# A nanobody against the helix and strand edge of an OmpA-like domain

This site posed a mixed chemical problem. On a bacterial OmpA-like domain-containing protein, the nonpolar helix residues valine and isoleucine lay among glutamines and a glutamate, beside a strand offering backbone hydrogen bonds. A binder had to cover the greasy parts while satisfying the polar ones. Every structure and outcome here was computed, and none was measured.

Target: MGVIRQISQVLQQESGMNLKIVGHTDADGSDENNLALSQKRAEAVKNALVSVYGIDANRLRAEGKGETEPVADNTTTDGKAQNRRVEFIKI

Starting nanobody: EVQLVESGGGLVQPGGSLRLSCVGSGRTFSDLLFGWYRQAPGQEPEFLARILTSGKTYYADSVKGRFTISRDLAKSTVYLQMDYLKPEDTAVYYCNALSLRRISAAWGQGTQVTVSS

Predicted structure:
């Protein structure tokens, strides 16, 4: 069972839970492109939760942060891969 | 990253009880949602129980009233108490840890539960 499916089940069980979906990039590329890319990633995850799993769109907020919140070293291949991520935050 | 190790499975007669244990790595254990699933051969995994970070619990209708999920944060352990076991409860039981923030899940190796007379 995939992780997005599990998250959809949690949202269905906890009807009052709302999530912010935050997209991130590594530091390659321009700030403007990374912001747009991260926003599109967050929106794609939101759209999947809504369209595939039937989650009410009003419960989800999609936001891109570009490369501004790294969690690993952007100078290494592994670090960049870790920074290319999406996070769910309870709101 | 969390690693999960399950124990407590085995052979039990109908009407019997078993307690499954799932020991985690301990780091960020309080930030994780834990669940139990089971899978019989040729079937999709079936959700059984979940415990949220708040301690709130949810159960599938098929096990409600017979199974109880709990956790001991000091021991980094999640439990599934299974009472009034039936042959249809025969399956491999899996512990699952879910991180919303990291959008990641970890699974135990599975433990076989066989309910047979």

Numbering is sequential along each chain and follows no antibody scheme. Mutations were always in the binder, and each mutant was built from and compared with the working design, the best one so far.

## The helix face

The first mutant was L33Y + Y58S + A105F. L33 had rested on target V10, Y58 had lain against and hydrogen-bonded to target Q13 and E14, and A105 had grazed target V3 and Q6. The combination was predicted to weaken binding greatly, and no reliable complex emerged. Serine probably could not match tyrosine's reach, though either new ring might also have crowded the helix.

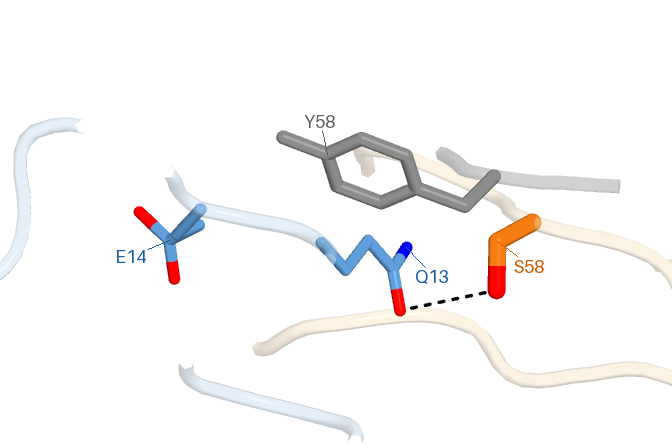
Y58S is shown with target Q13 and E14, the old side chain in gray, the new in orange and the target's residues in blue. Dashes in these pictures mark polar contacts in a single prediction; the text follows the consensus of the predictions, so the two can differ.

In L33I + K56R + R102Y, the original residues had respectively covered target V10, formed a salt bridge with target E14 and brushed target V86. This mutant ranked higher and became the working design. I33 and R56 kept the same partners, Y102 skimmed target E87, and binder R50 gained a hydrogen bond to target Q9. The two conservative changes may have refined the fit, but no mutation could be credited alone.

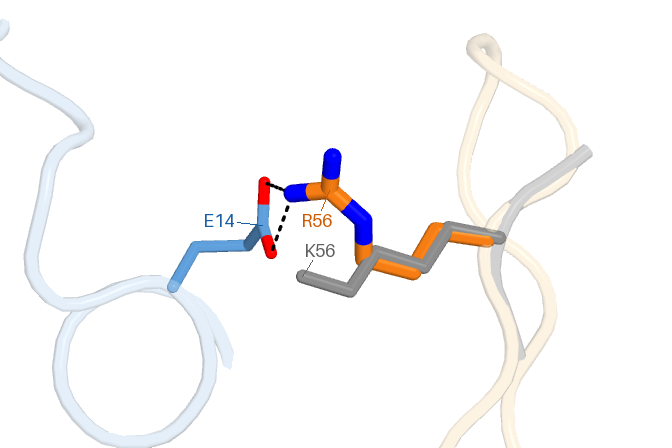
K56R is shown with target E14.

L52R + N96K + L100Q replaced a leucine beside target E14, an asparagine hydrogen-bonded to target Q6, and a leucine against target I7 and K90. It ranked far lower, with no dependable binding geometry. Lysine may have been too long for the asparagine's role, and glutamine too polar for the surface of I7.

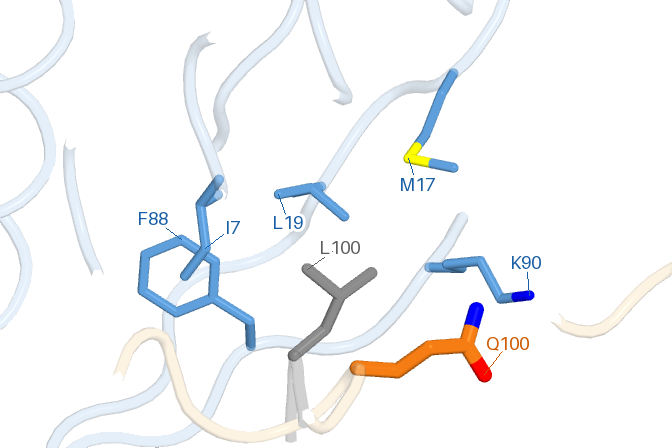
L100Q, laid onto the earlier design's pose, is shown with target I7, M17, L19, F88 and K90.

## CDR3 between helix and strand

T28S + S99D + I103F changed two residues without steady target contacts, along with I103, which had lain against target V3, V86, E87 and F88. It was predicted to strengthen binding, and all three mutations were carried forward. F103 gave up E87 but additionally reached target I4, I7 and V45, while S28 and D99 still had no steady partners. The backbone hydrogen bond to target F88 shifted from binder R101 to L100, and binder Y37 bonded to target Q9. Fuller coverage of a hydrophobic patch by the ring was the likeliest explanation, although it was not tested alone.

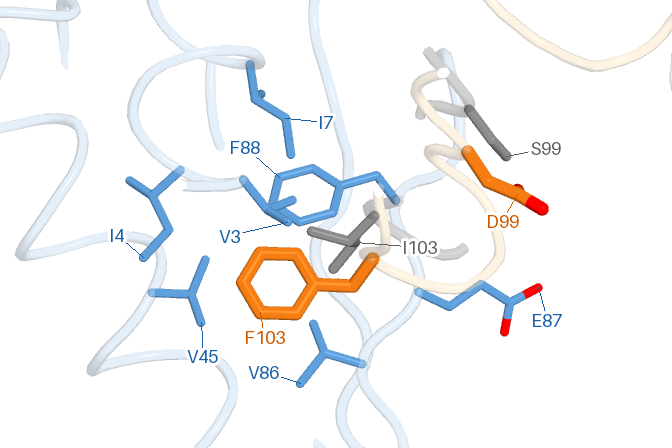
I103F and S99D are shown with target V3, I4, I7, V45, V86, E87 and F88.

R50L + Y102S + F103P altered that ring, the lightly engaged Y102, and R50, which had hydrogen-bonded to target Q9 and Q13 while covering V10. The predicted effect was very harmful. P103 only grazed target V3 and V86, S102 remained peripheral, and L50 touched target V10 and Q13 without hydrogen bonds. New contacts from binder P45, F47 and W107 apparently could not repay those losses.

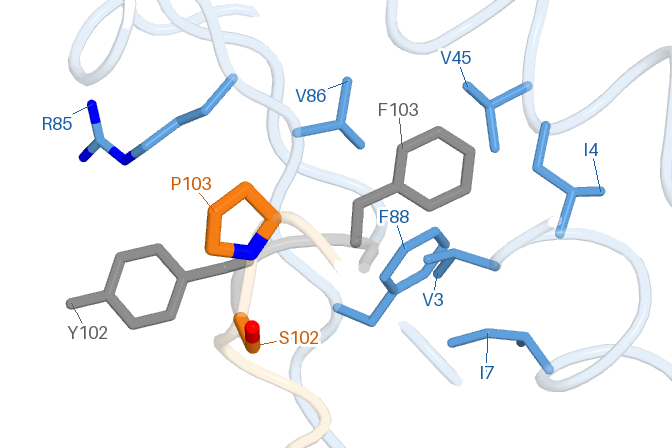
F103P and Y102S are shown with target V3, I4, I7, V45, R85, V86 and F88.

Next came R56F + L100Y + R101N. R56 had paired with target E14, L100 had nestled against target I7 and F88, and R101 had skimmed the target strand from V86 to F88. Binding was predicted to weaken sharply, and the placement of the nanobody became uncertain. Phenylalanine could not form the salt bridge, and tyrosine may have fitted leucine's space poorly.

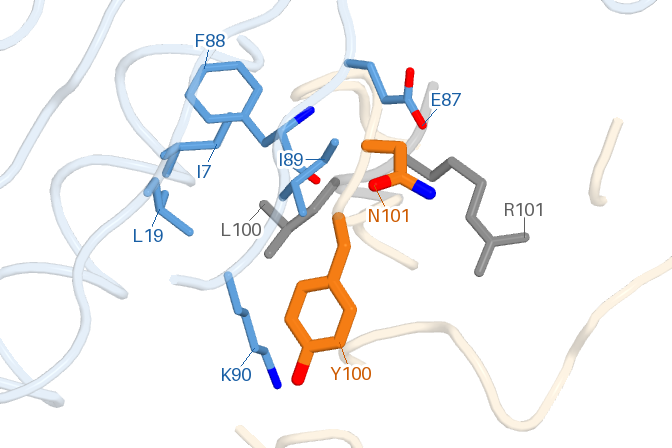
L100Y and R101N, laid onto the earlier design's pose, are shown with target I7, L19, E87, F88, I89 and K90.

## The glutamate and the strand edge

Y58D + Y102D + S104R exchanged the tyrosine bonded to target Q13 and E14, plus residues in faint contact with target V86 and V3, respectively. The mutant fell far below the working design in rank. D58 retained only contact with Q13, and binder L98 lost target I7. R104 gained a hydrogen bond to the backbone of target A81, and F103 one to that of V86. These seemingly did not compensate for replacing tyrosine with a short acid near a glutamate.

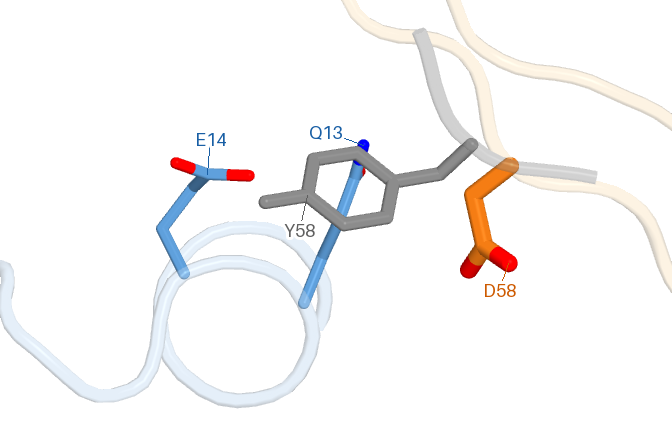
Y58D is shown with target Q13 and E14.

L100G + R101P + F103I changed the stretch of CDR3 that had followed the target strand, including L100 with its backbone bond to target F88 and F103 on the hydrophobic patch. It was predicted to be very harmful and yielded no trustworthy complex. Isoleucine had served at 103 in the starting design, so suspicion also fell on its neighbors. Glycine removes a side chain, and proline restricts the backbone and lacks an amide hydrogen to donate.

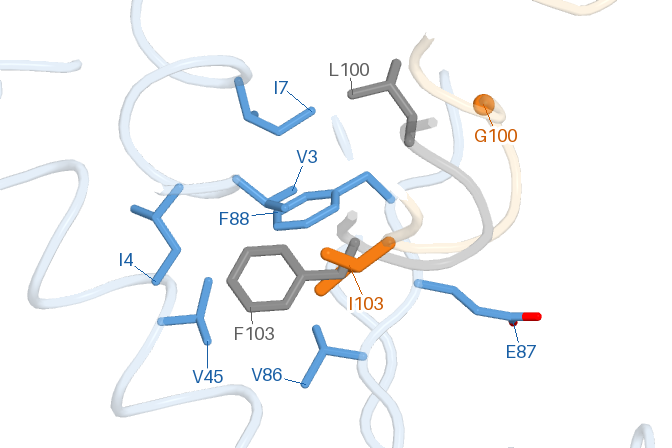
F103I and L100G are shown with target V3, I4, I7, V45, V86, E87 and F88.

In L52D + Y58H + R101I, the first two positions had both contacted target E14, and the third had lightly touched the strand. The result ranked much lower. D52 placed a negative charge near E14, H58 touched Q13 but lost the tyrosine's hydrogen bonds, and I101 stayed marginal. Repulsion and lost bonding around the glutamate offered a plausible explanation.

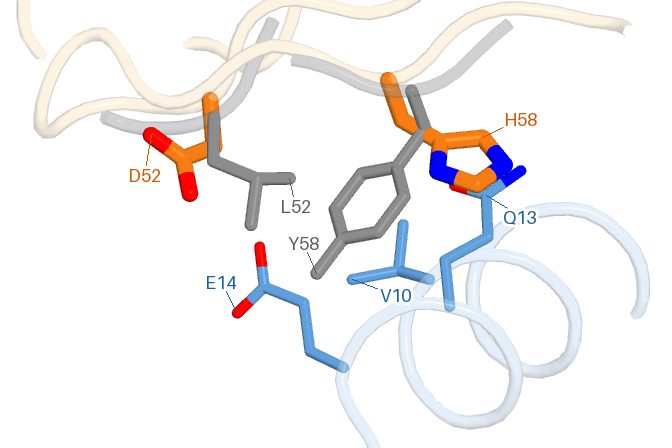
Y58H and L52D are shown with target V10, Q13 and E14.

## The hydrophobic patch and its polar border

R27T + R50V + F103E replaced an arginine with no steady contact, the arginine bonded to target Q9 and Q13, and the ring on the patch. A large weakening of binding was predicted, with no well-defined pose. Valine cannot supply those hydrogen bonds, and burying glutamate among nonpolar residues would probably be costly.

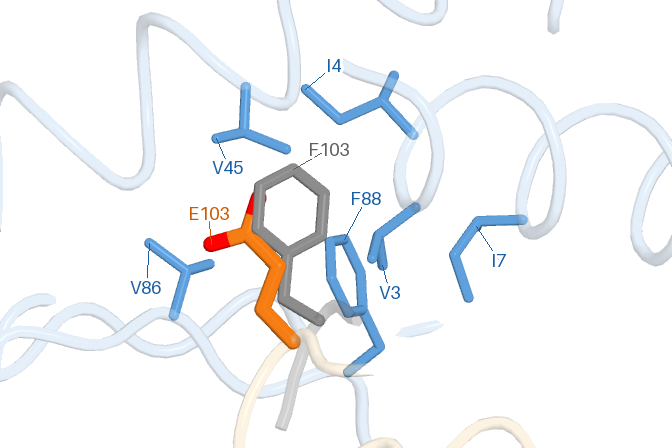
F103E is shown with target V3, I4, I7, V45, V86 and F88.

L98V + L100F + F103L rearranged nonpolar bulk at positions that had all touched target I7, with L98 also meeting target Q6. It ranked far lower and could not be placed reliably. All three positions remained hydrophobic, which suggested that side-chain shape mattered too.

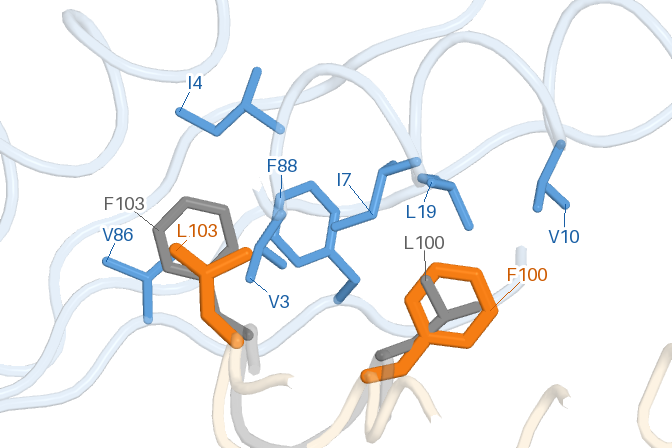
F103L and L100F are shown with target V3, I4, I7, V10, L19, V86 and F88.

R50I + L100E + F103G altered the partner of target Q9 and Q13 and both residues resting on target F88. These mutations were predicted to be strongly harmful, leaving the binding mode unresolved. Together they removed hydrogen-bond donors, set a charge beside nonpolar surface and deleted the ring, any of which could have contributed.

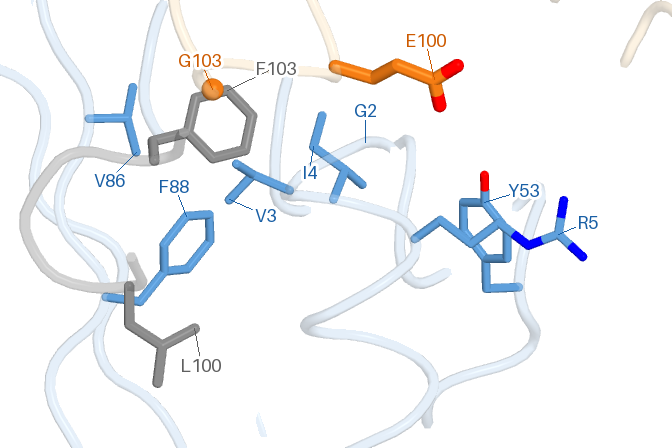
F103G and L100E are shown with target G2, V3, I4, R5, Y53, V86 and F88.

## The middle of the helix and the CDR3 flanks

Before Y58D + L98S + Y102F, Y58 had engaged target Q13 and E14, L98 had covered target Q6 and I7, and Y102 had just reached target V86. The mutant ranked far lower, without a credible pose. Aspartate at 58 had now accompanied two large setbacks, and serine at 98 probably left the helix less well covered.

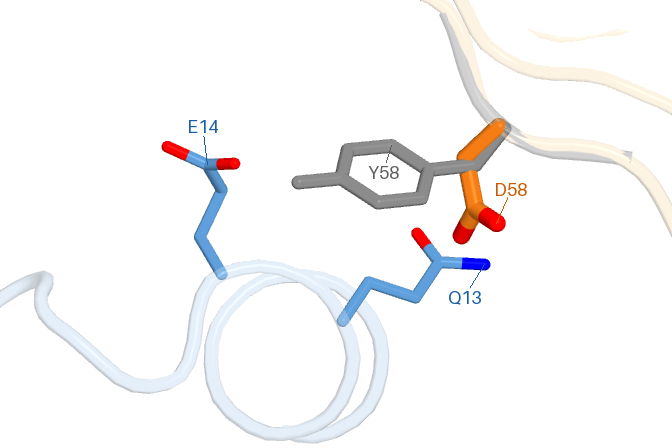
Y58D, laid onto the earlier design's pose, is shown with target Q13 and E14.

R27S + L98R + L100F changed the unengaged R27 and both leucines flanking target I7. Predicted binding weakened greatly, and no dependable arrangement was found. A long charged chain and a rigid ring may have suited this surface less well than the leucines.

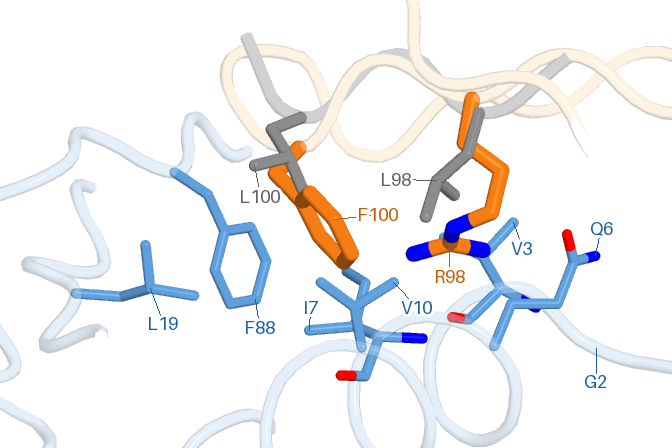
L100F and L98R, laid onto the earlier design's pose, are shown with target G2, V3, Q6, I7, V10, L19 and F88.

L52H + L98P + R101Y replaced residues that had leaned on target E14, covered target Q6 and I7, and brushed the strand, respectively. This set was predicted to be very harmful, and its contacts could not be assigned with confidence. Proline might have distorted CDR3 while removing the leucine's coverage.

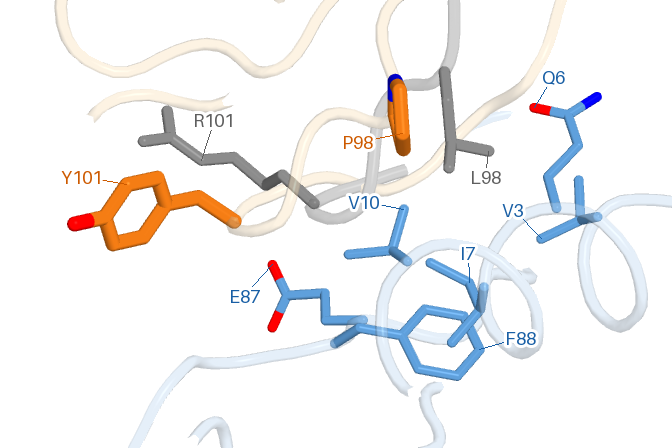
L98P and R101Y are shown with target V3, Q6, I7, V10, E87 and F88.

D99S + Y102R + S104T involved a residue without steady contacts and two that had only grazed target V86 and V3, respectively. It ranked higher and became the working design, restoring the starting residues at 99 and 102. Contacts at the mutated positions were essentially unchanged, and L100 lost its packing against target F88. The contacts did not explain the gain.

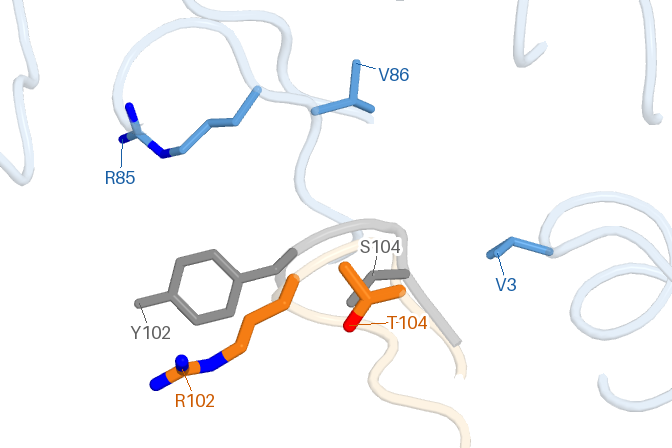
Y102R and S104T are shown with target V3, R85 and V86.

## The whole interface

That mutant was the best overall. It carried T28S + L33I + K56R + I103F + S104T relative to the start, ranked far higher than the starting design, and had a confidently predicted interface.

Final nanobody: EVQLVESGGGLVQPGGSLRLSCVGSGRSFSDLIFGWYRQAPGQEPEFLARILTSGRTYYADSVKGRFTISRDLAKSTVYLQMDYLKPEDTAVYYCNALSLRRFTAAWGQGTQVTVSS

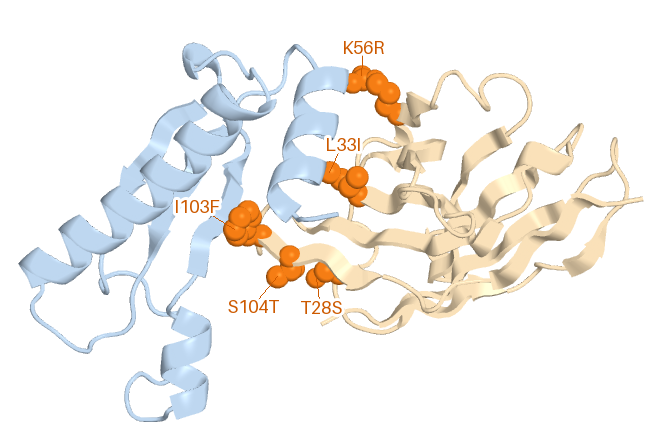
The final complex is shown with the target in pale blue, the binder in pale orange and the side chains that differ from the start as orange spheres.

Because mutations always came in groups, the preferences at single positions remained inferences. The predictions favored a hydrophobic center, with binder F103 covering target V3, I4, I7, V45, V86 and F88, leucines at 98 and 100 against target I7, and I33 on target V10. They also favored a CDR3 backbone able to hydrogen-bond to target F88 through positions 100 and 101, with R101 forming a salt bridge to target E87 in the final model.

Around that center, the favored designs matched the target's polar groups. Binder N96 bonded to target Q6, and R50 to target Q9 and Q13. Target E14 was met by a positive charge at 56, a leucine at 52 and a tyrosine at 58 that also bonded to the backbone of Q13. Binder positions 28, 99, 102 and 104 accepted some variation.

The predictions disfavored combinations that put acids near target E14, nonpolar residues at binder position 50, replacements for leucine at 98 or 100, charge or very small side chains at 103, or proline in the contacting stretch of CDR3.